# Nanobody variants against acyl-CoA-binding protein

The target was acyl-CoA-binding protein (ACBP): MGLKEDFEEHAEKVKSLTKKPSDADLLILYGLFKQATVGPVNTDRPGMFSMKERAKWDAWKAVEAKSKEEAMNDYITKAKQLLEADAAAA

The starting nanobody, numbered sequentially rather than by an antibody scheme, was: QVQLVESGGGLVQPGGSLRLSCAASGFTLSYYFMIWVRQAPGKGPEWIAYIYGGEVHYRDDSTKGRFTISRDNAKNTLYLQMTSLKPEDTALYYCARIDLDSMDIEYRGPGTQVTVSS

Modelled complex:
């Protein structure tokens, strides 16, 4: 299975987590997903009244130096950690 | 299990100060958006300030200059420092954990009463 297919598989698997990830973990996944699929941030930082959107943008900005391939690998690694923790909690 | 317990409320004269604490257990509070909310008798809830990471945000200027939200990660405790208190600040104050997906309050504490009166 190629890297892109592996990435897409894990992006689908995290939707089935039974234990809800922390806000921090959700933002890590979001930032890596955007870097992997879009590349570096391409919008301005949202205004202060958009709490959720600012946090999402900041998470994406934080990984802007990663290549798309690095972001895919890091996403897969993080997803596996969450899936393993979820299975162990069962 | 997730638990939030507020303390530090009480009766204070106008112009006084109080520091509210919110002790969290069952989760690491720095991994979540945390918010202070107050509710005066007969009124709807009113958010005051929230914190996530190194970012703090306040609802409006009237509380922003008088109230300060902060966090002690080692103690897993959230704070609200209140100064220049006014009778209008009389309310039940509670902390809450926000669910990032829905932006709704996921867990809250029972609250601590702040009463500002002569």
């Amino acid at each position: 299975m190629g890297l892109k297919e592996d990435f897409e598989e894990h992006a689908e698997k995290v939707k089935s987590l039974t234990k809800k990830p922390s806000d921090a973990d959700l933002l890590i996944l979001y930032g890596l997903f955007k870097q992997a699929t879009v590349g570096p941030v391409n919008t301005d930082r949202p205004g202060m009244f958009s709490m959720k959107e600012r946090a999402k943008w900041d998470a994406w900005k934080a990984v802007e130096a990663k290549s798309k391939e690095e972001a895919m690998n890091d996403y897969i690694t993080k997803a596996k950690q969450l899936l393993e923790a979820d299975a162990a909690a069962a | 299990q997730v638990q939030l317990v507020e303390s530090g409320g009480g009766l204070v004269q106008p112009g006084g100060s109080l520091r509210l604490s919110c002790a969290a257990s069952g989760f690491t509070l720095s991994y979540y958006f945390m918010i202070w909310v107050r509710q005066a008798p007969g009124k709807g809830p009113e958010w005051i300030a929230y914190i996530y990471g190194g970012e703090v945000h306040y609802r409006d200027d009237s509380t922003k200059g008088r109230f300060t939200i902060s966090r002690d990660n080692a103690k897993n405790t959230l704070y609200l420092q209140m100064t220049s208190l006014k009778p209008e600040d009389t309310a039940l104050y509670y902390c809450a954990r926000i669910d990032l997906d829905s932006m709704d309050i996921e867990y809250r504490g029972p609250g601590t009463q702040v009463t500002v009166s002569s």

All structures and binding outcomes described here were computed predictions, not measurements.

1. Nanobody Tyr32 was mutated to His and Ile98 to Lys. Tyr32, in CDR1, rested against target Ser22 and Asp23, while Ile98, in CDR3, only grazed Asp23. Predicted binding was weaker, and the starting design remained the incumbent. The variant could not be placed reliably on ACBP, so neither mutation could be singled out.

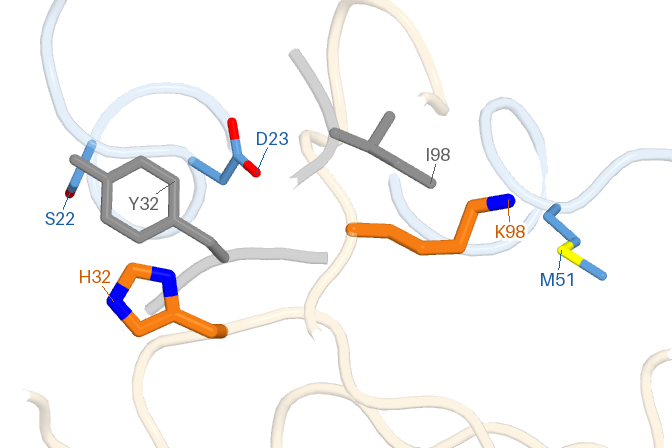
Tyr32 to His and Ile98 to Lys, with old side chains in gray, new ones in orange, and target Ser22, Asp23 and Met51 in blue. Only one of the repeated predictions is pictured each time, with dashes for its possible hydrogen bonds; the text follows the consensus of the predictions, so the two can differ.

2. This round paired Tyr31 to Phe in CDR1 with Met103 to Leu in CDR3. Tyr31 formed backbone-to-backbone hydrogen bonds with target Asp23 and Ala24 and leaned on Ala24; Met103 lay against target Met51 and Lys52. The pair was predicted to be harmful. No dependable complex emerged to explain the cost of such conservative changes.

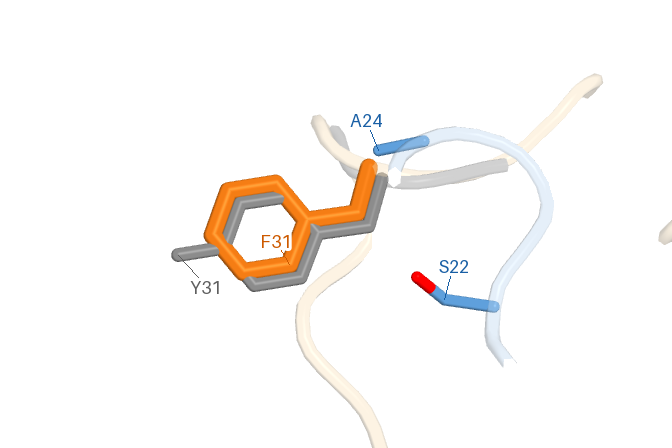
Tyr31 to Phe, overlaid on the incumbent's pose, near target Ser22 and Ala24.

3. Phe33 was changed to Tyr and Glu55 to Trp. Phe33, in CDR1, made a backbone hydrogen bond to target Asp23 and contacted Asp23, Met51 and Ala55. Glu55, in CDR2, formed salt bridges with target Arg45 and Arg54, close to the like-charged Asp58. The variant had weaker predicted binding and an uncertain placement. Lost charge pairing was one plausible cause, since tryptophan cannot form salt bridges.

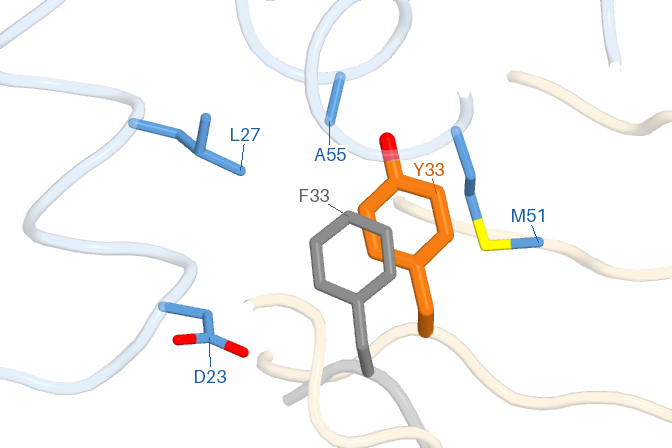
Phe33 to Tyr among target Asp23, Leu27, Met51 and Ala55.

4. Both mutations fell in CDR2: Tyr50 to Lys and Glu55 to Arg. Tyr50 touched target Met51, and Glu55 paired with target Arg45 and Arg54. Together they were predicted to be harmful. The geometry was unresolved, but two added positive charges may have repelled those arginines.

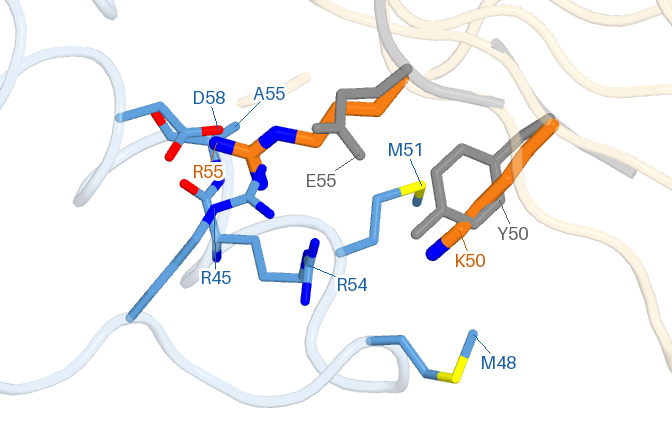
Glu55 to Arg and Tyr50 to Lys, overlaid on the incumbent's pose, with target Arg45, Met51, Arg54 and Asp58.

5. Tyr31 to Phe was combined with Phe33 to Leu. Both original residues engaged target Asp23, with Tyr31 also reaching target Ala24 and Phe33 reaching target Met51 and Ala55. Predicted binding weakened, and no reliable arrangement was found. Leucine may have fitted this surface less well than a flat ring, although its effect was not isolated.

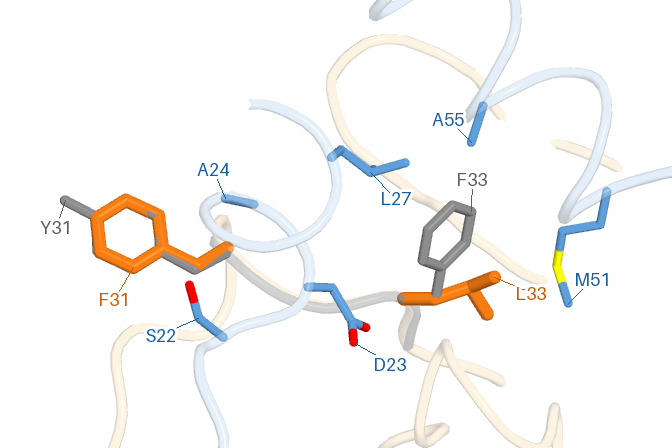
Phe33 to Leu and Tyr31 to Phe, overlaid on the incumbent's pose, beside target Asp23, Ala24, Met51 and Ala55.

6. Phe33 was mutated to Glu and Glu106 to Asp. Phe33 sat against target Asp23, Met51 and Ala55, whereas Glu106, in CDR3, just brushed target Lys20. The combination was predicted to be harmful. There was no trustworthy structure to inspect, but an acid placed beside an aspartate and two nonpolar side chains was a likely liability.

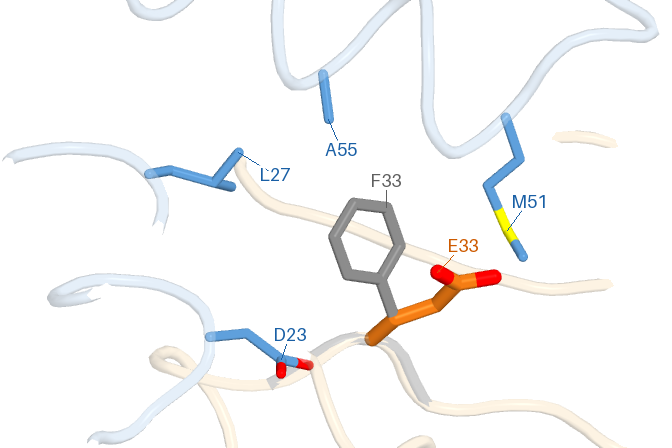
Phe33 to Glu, overlaid on the incumbent's pose, with target Asp23, Leu27, Met51 and Ala55.

7. His57 was changed to Leu and Leu100 to Phe. His57, in CDR2, had marginal contact with target Met48 and Arg54. Leu100, in CDR3, lay against target Asp23, Leu27 and Lys52, with a backbone hydrogen bond to Asp23. Predicted binding was stronger, and this variant became the incumbent. Leu57 settled against target Met51. Phe100 kept the leucine's neighbors, added target Lys56 and made its backbone hydrogen bond to target Lys52 instead. Broader nonpolar contact, including with the hydrocarbon stems of the lysines, probably helped, though either mutation could have been responsible.

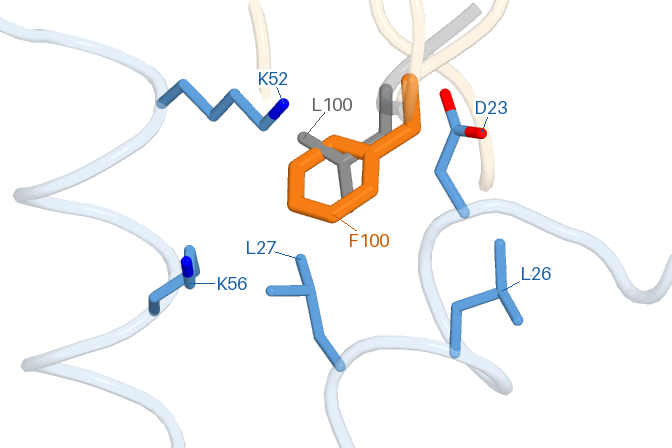
Leu100 to Phe among target Asp23, Leu26, Leu27, Lys52 and Lys56.

8. The new incumbent received Tyr31 to Thr and Glu55 to Tyr. Tyr31 was hydrogen-bonded to the backbone of target Asp23 and Ala24, and Glu55 bridged target Arg45 and Arg54. The result was much weaker predicted binding, with no well-defined complex. As in rounds 3 and 4, removing the acid at position 55 was a plausible cause.

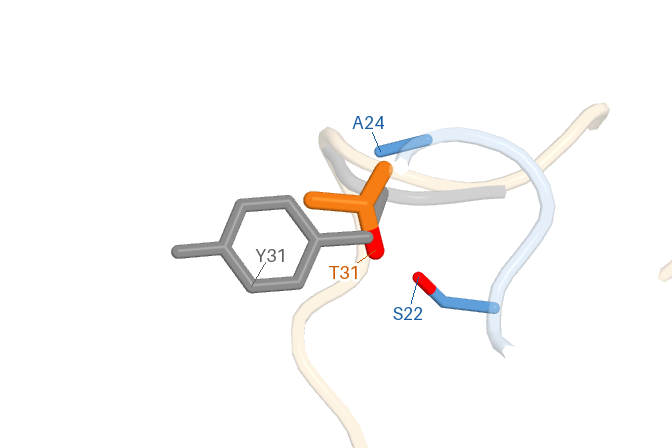
Tyr31 to Thr, overlaid on the incumbent's pose, near target Ser22 and Ala24.

9. Adjacent CDR2 residues were mutated, Val56 to Ser and Leu57 to Ile. Val56 skimmed target Met48, and Leu57 touched target Met51. The pair was predicted to be harmless but offered no gain, so the incumbent stayed. Ser56 had no consistent contact, and Ile57 rested on target Met48. Exchanging one methionine partner for another may have been an even trade.

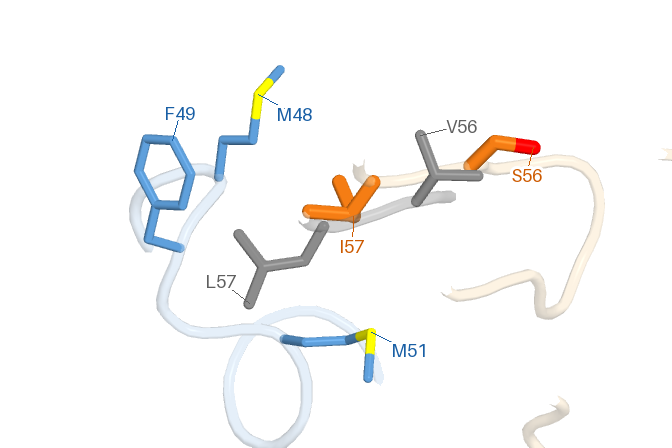
Leu57 to Ile and Val56 to Ser beside target Met48, Phe49 and Met51.

10. Tyr32 to Trp accompanied Leu57 to Ile. Tyr32 contacted target Ser22 and Asp23, and Leu57 contacted target Met51. Predicted binding was far weaker, and the variant's position on ACBP was uncertain. Because Ile57 had been tolerated in round 9, suspicion fell on Trp32, whose double ring may not have fitted the site.

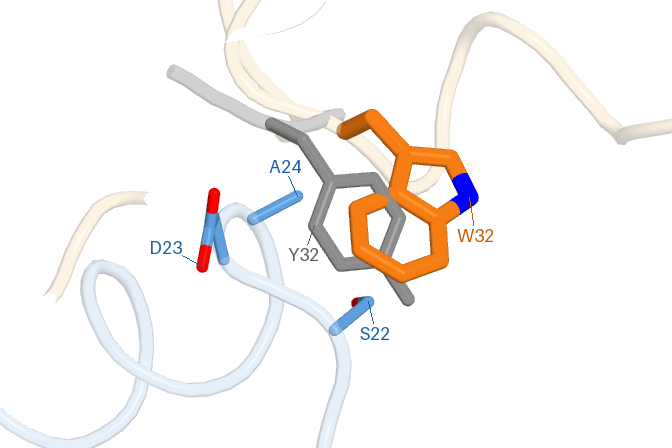
Tyr32 to Trp next to target Ser22, Asp23 and Ala24.

11. Tyr31 was changed to Asp and Asp101 to Leu. Tyr31 held the backbone of target Asp23 and Ala24. Asp101, in CDR3, formed a salt bridge with target Lys20 and a backbone hydrogen bond to target Lys52. Predicted binding was essentially unchanged, and neither mutation was kept. The backbone bonds survived at both positions, Leu101 met target Leu26, and nanobody Glu106 took up a salt bridge with target Lys20. These new contacts may have offset the lost bridge.

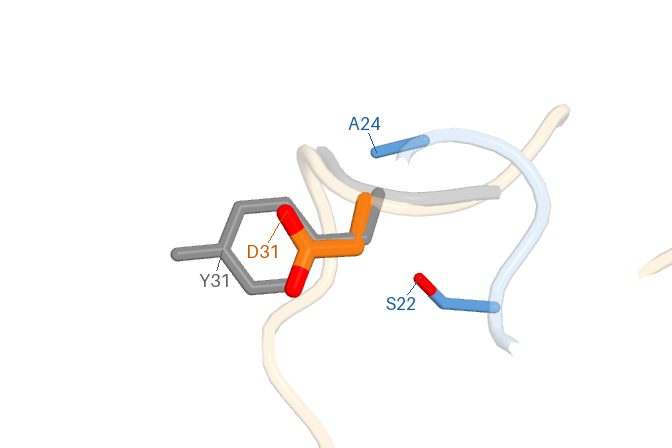
Tyr31 to Asp beside target Ser22 and Ala24.

12. Tyr31 to Ile was tested with Tyr52 to His. Tyr31 adjoined target Asp23 and Ala24, while Tyr52, in CDR2, covered target Leu27 and Ala55. The mutations were predicted to be very harmful, and no credible placement was obtained. A smaller, more polar histidine may have suited this nonpolar helical patch poorly, but Ile31 could also have contributed.

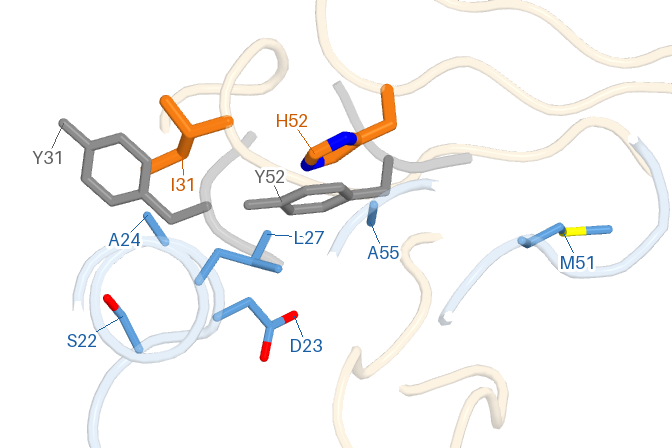
Tyr52 to His and Tyr31 to Ile with target Asp23, Ala24, Leu27 and Ala55.

13. Tyr31 was mutated to Thr and Met103 to Asp. Tyr31 made its backbone bonds to target Asp23 and Ala24, and Met103 lay along target Lys52. The pair was predicted to be helpful and was carried forward. Thr31 preserved the tyrosine's contacts, and Asp103 formed a salt bridge with target Lys52. That lysine also gained contact with nanobody Phe33 but lost its backbone hydrogen bond with Asp101, while Phe100 reached target Leu26. The benefit may have come from the new charge pair or the added aromatic packing. Tolerance of Thr31 here also pointed to Tyr55 as the problem in round 8.

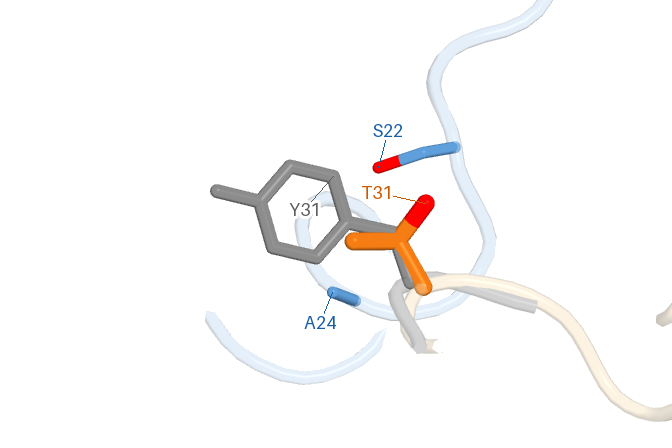
Tyr31 to Thr beside target Ser22 and Ala24.

14. Two CDR1 mutations followed, Thr31 to Phe and Phe33 to Trp. Thr31 engaged target Asp23 and Ala24, and Phe33 nestled among target Asp23, Met51 and Lys52. Predicted binding became much weaker, without a reliable model of the complex. Crowding was a possible reason, as both side chains grew. Every replacement of Phe33 had accompanied a loss, although none was made alone.

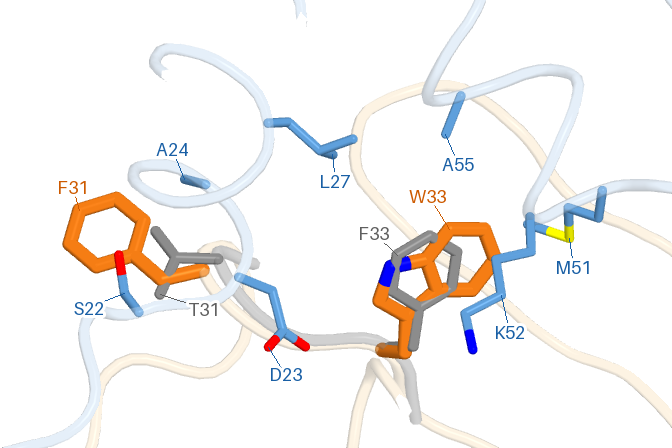
Phe33 to Trp and Thr31 to Phe among target Asp23, Ala24, Met51 and Lys52.

15. Thr31 was changed to Asp and Glu55 to Asp. Thr31 bonded to the backbone of target Asp23 and Ala24; Glu55 paired with target Arg45 and Arg54 near Asp58. This variant showed weaker predicted binding than the incumbent. Both aspartates retained their predecessors' contacts, although nanobody Phe100 lost touch with target Leu26. The contacts at the mutated positions therefore did not explain the result.

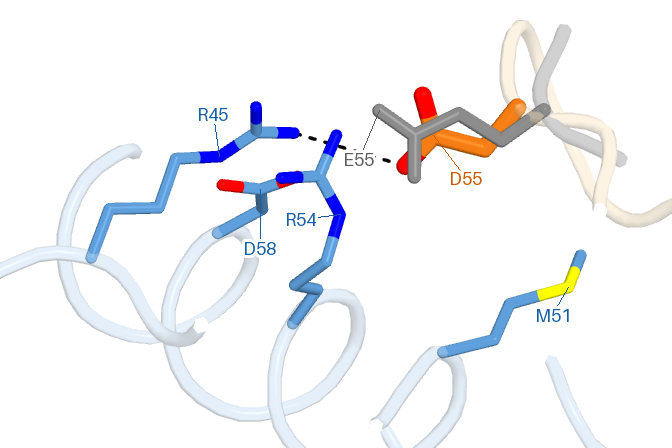
Glu55 to Asp with target Arg45, Met51, Arg54 and Asp58.

16. In CDR3, Ile98 was mutated to Leu and Asp103 back to Met. Ile98 had only glancing contact with target Asp23, and Asp103 formed the salt bridge with target Lys52. Predicted binding was stronger, making this the new incumbent. Leu98 remained peripheral, Met103 lay along target Lys52, and nanobody Asp101 regained its backbone hydrogen bond to that lysine. The salt bridge was thus dispensable in this setting. A better-seated loop may have outweighed its loss, but the two mutations were not separated.

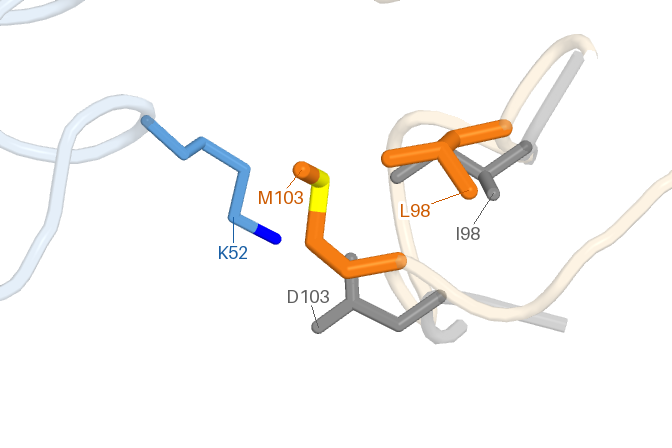
Asp103 to Met and Ile98 to Leu with target Lys52.

17. Phe100 was changed to Gln and Asp101 to Arg. Phe100 contacted target Asp23, Leu26, Leu27, Lys52 and Lys56, and Asp101 paired with target Lys20; both made backbone hydrogen bonds to target Lys52. The combination was predicted to be severely harmful, leaving no dependable structure. Losing the ring's nonpolar surface, placing a positive charge near the target lysines, or both could have accounted for this.

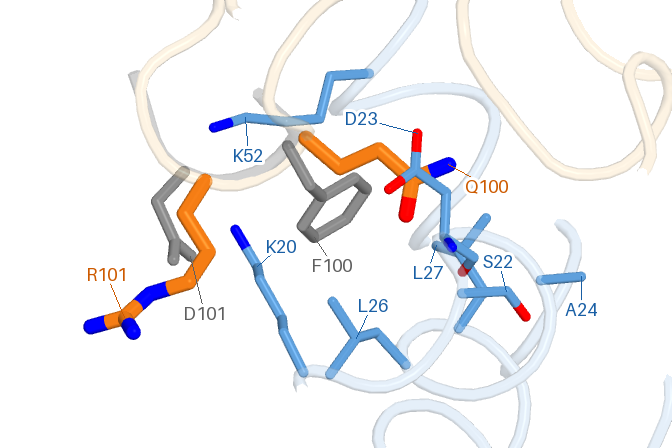
Phe100 to Gln and Asp101 to Arg, overlaid on the incumbent's pose, with target Lys20, Asp23, Leu26, Leu27 and Lys52.

18. Thr31 to Asp was paired with Val56 to Pro. Thr31 was backbone-bonded to target Asp23 and Ala24, and Val56 lightly touched target Met48 and Met51. Predicted binding was far weaker. Asp31 kept the threonine's contacts, while Pro56 made no stable ones. Nanobody Phe33 shifted from target Met51 and Lys52 to Leu27 and Ala55, and nanobody Tyr52 moved from target Ala55 to Ala24. Proline's constrained backbone may have reshaped CDR2 and displaced these rings, although a cost from Asp31 could not be excluded.

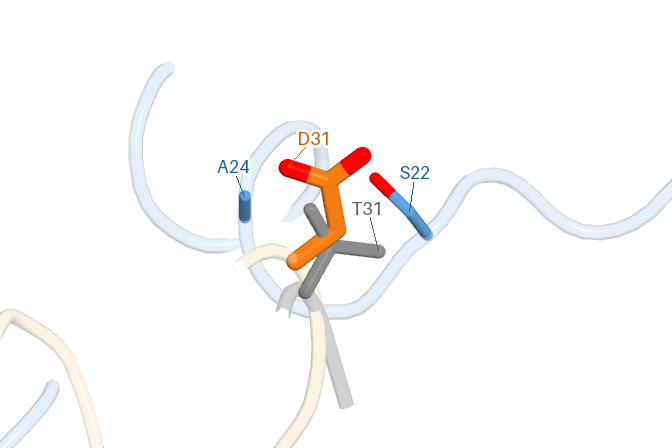
Thr31 to Asp beside target Ser22 and Ala24.

The best design overall was the incumbent from round 16, which differed from the start by Tyr31 to Thr, His57 to Leu, Ile98 to Leu and Leu100 to Phe. Its predicted binding was far stronger than that of the start, and its interface was modelled with confidence. Its sequence was: QVQLVESGGGLVQPGGSLRLSCAASGFTLSTYFMIWVRQAPGKGPEWIAYIYGGEVLYRDDSTKGRFTISRDNAKNTLYLQMTSLKPEDTALYYCARLDFDSMDIEYRGPGTQVTVSS

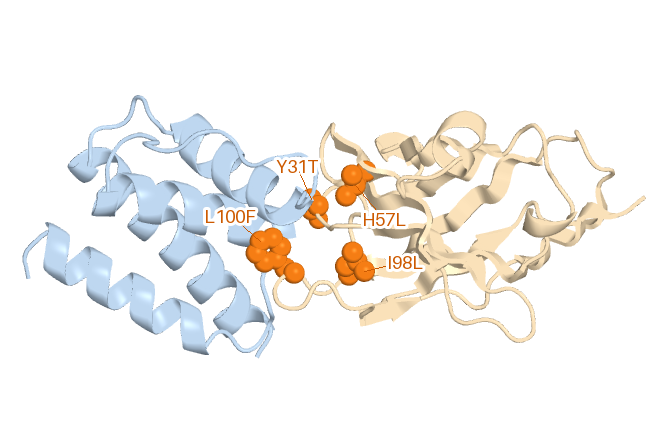
The whole final complex, with ACBP in pale blue, the nanobody in pale orange and side chains that differ from the start as orange spheres.

Taken together, the predictions favored an aromatic core flanked by acids. At the core, nanobody Phe100 spanned target Asp23, Leu26, Leu27, Lys52 and Lys56, and Phe33 met target Asp23, Met51 and Lys52. Tyrosines at binder positions 32, 50 and 52 covered the neighboring surface. On the flanks, the favored design offered Glu55 to target Arg45 and Arg54, and Asp99 and Asp101 to target Lys20, although Asp101 appeared replaceable when Glu106 supplied that bridge.

Binder position 31 made its hydrogen bonds through the backbone and kept them as Tyr, Asp or Thr, with Thr in the best design. That design also carried nonpolar residues at the edges: Leu57, Leu98 and Met103. Because mutations came in pairs, individual effects remained inferences. With that caveat, the predictions disfavored replacing the core aromatics with polar or bulkier residues, removing or reversing the charge at position 55, adding positive charge near the target's arginines and lysines, and placing proline at position 56.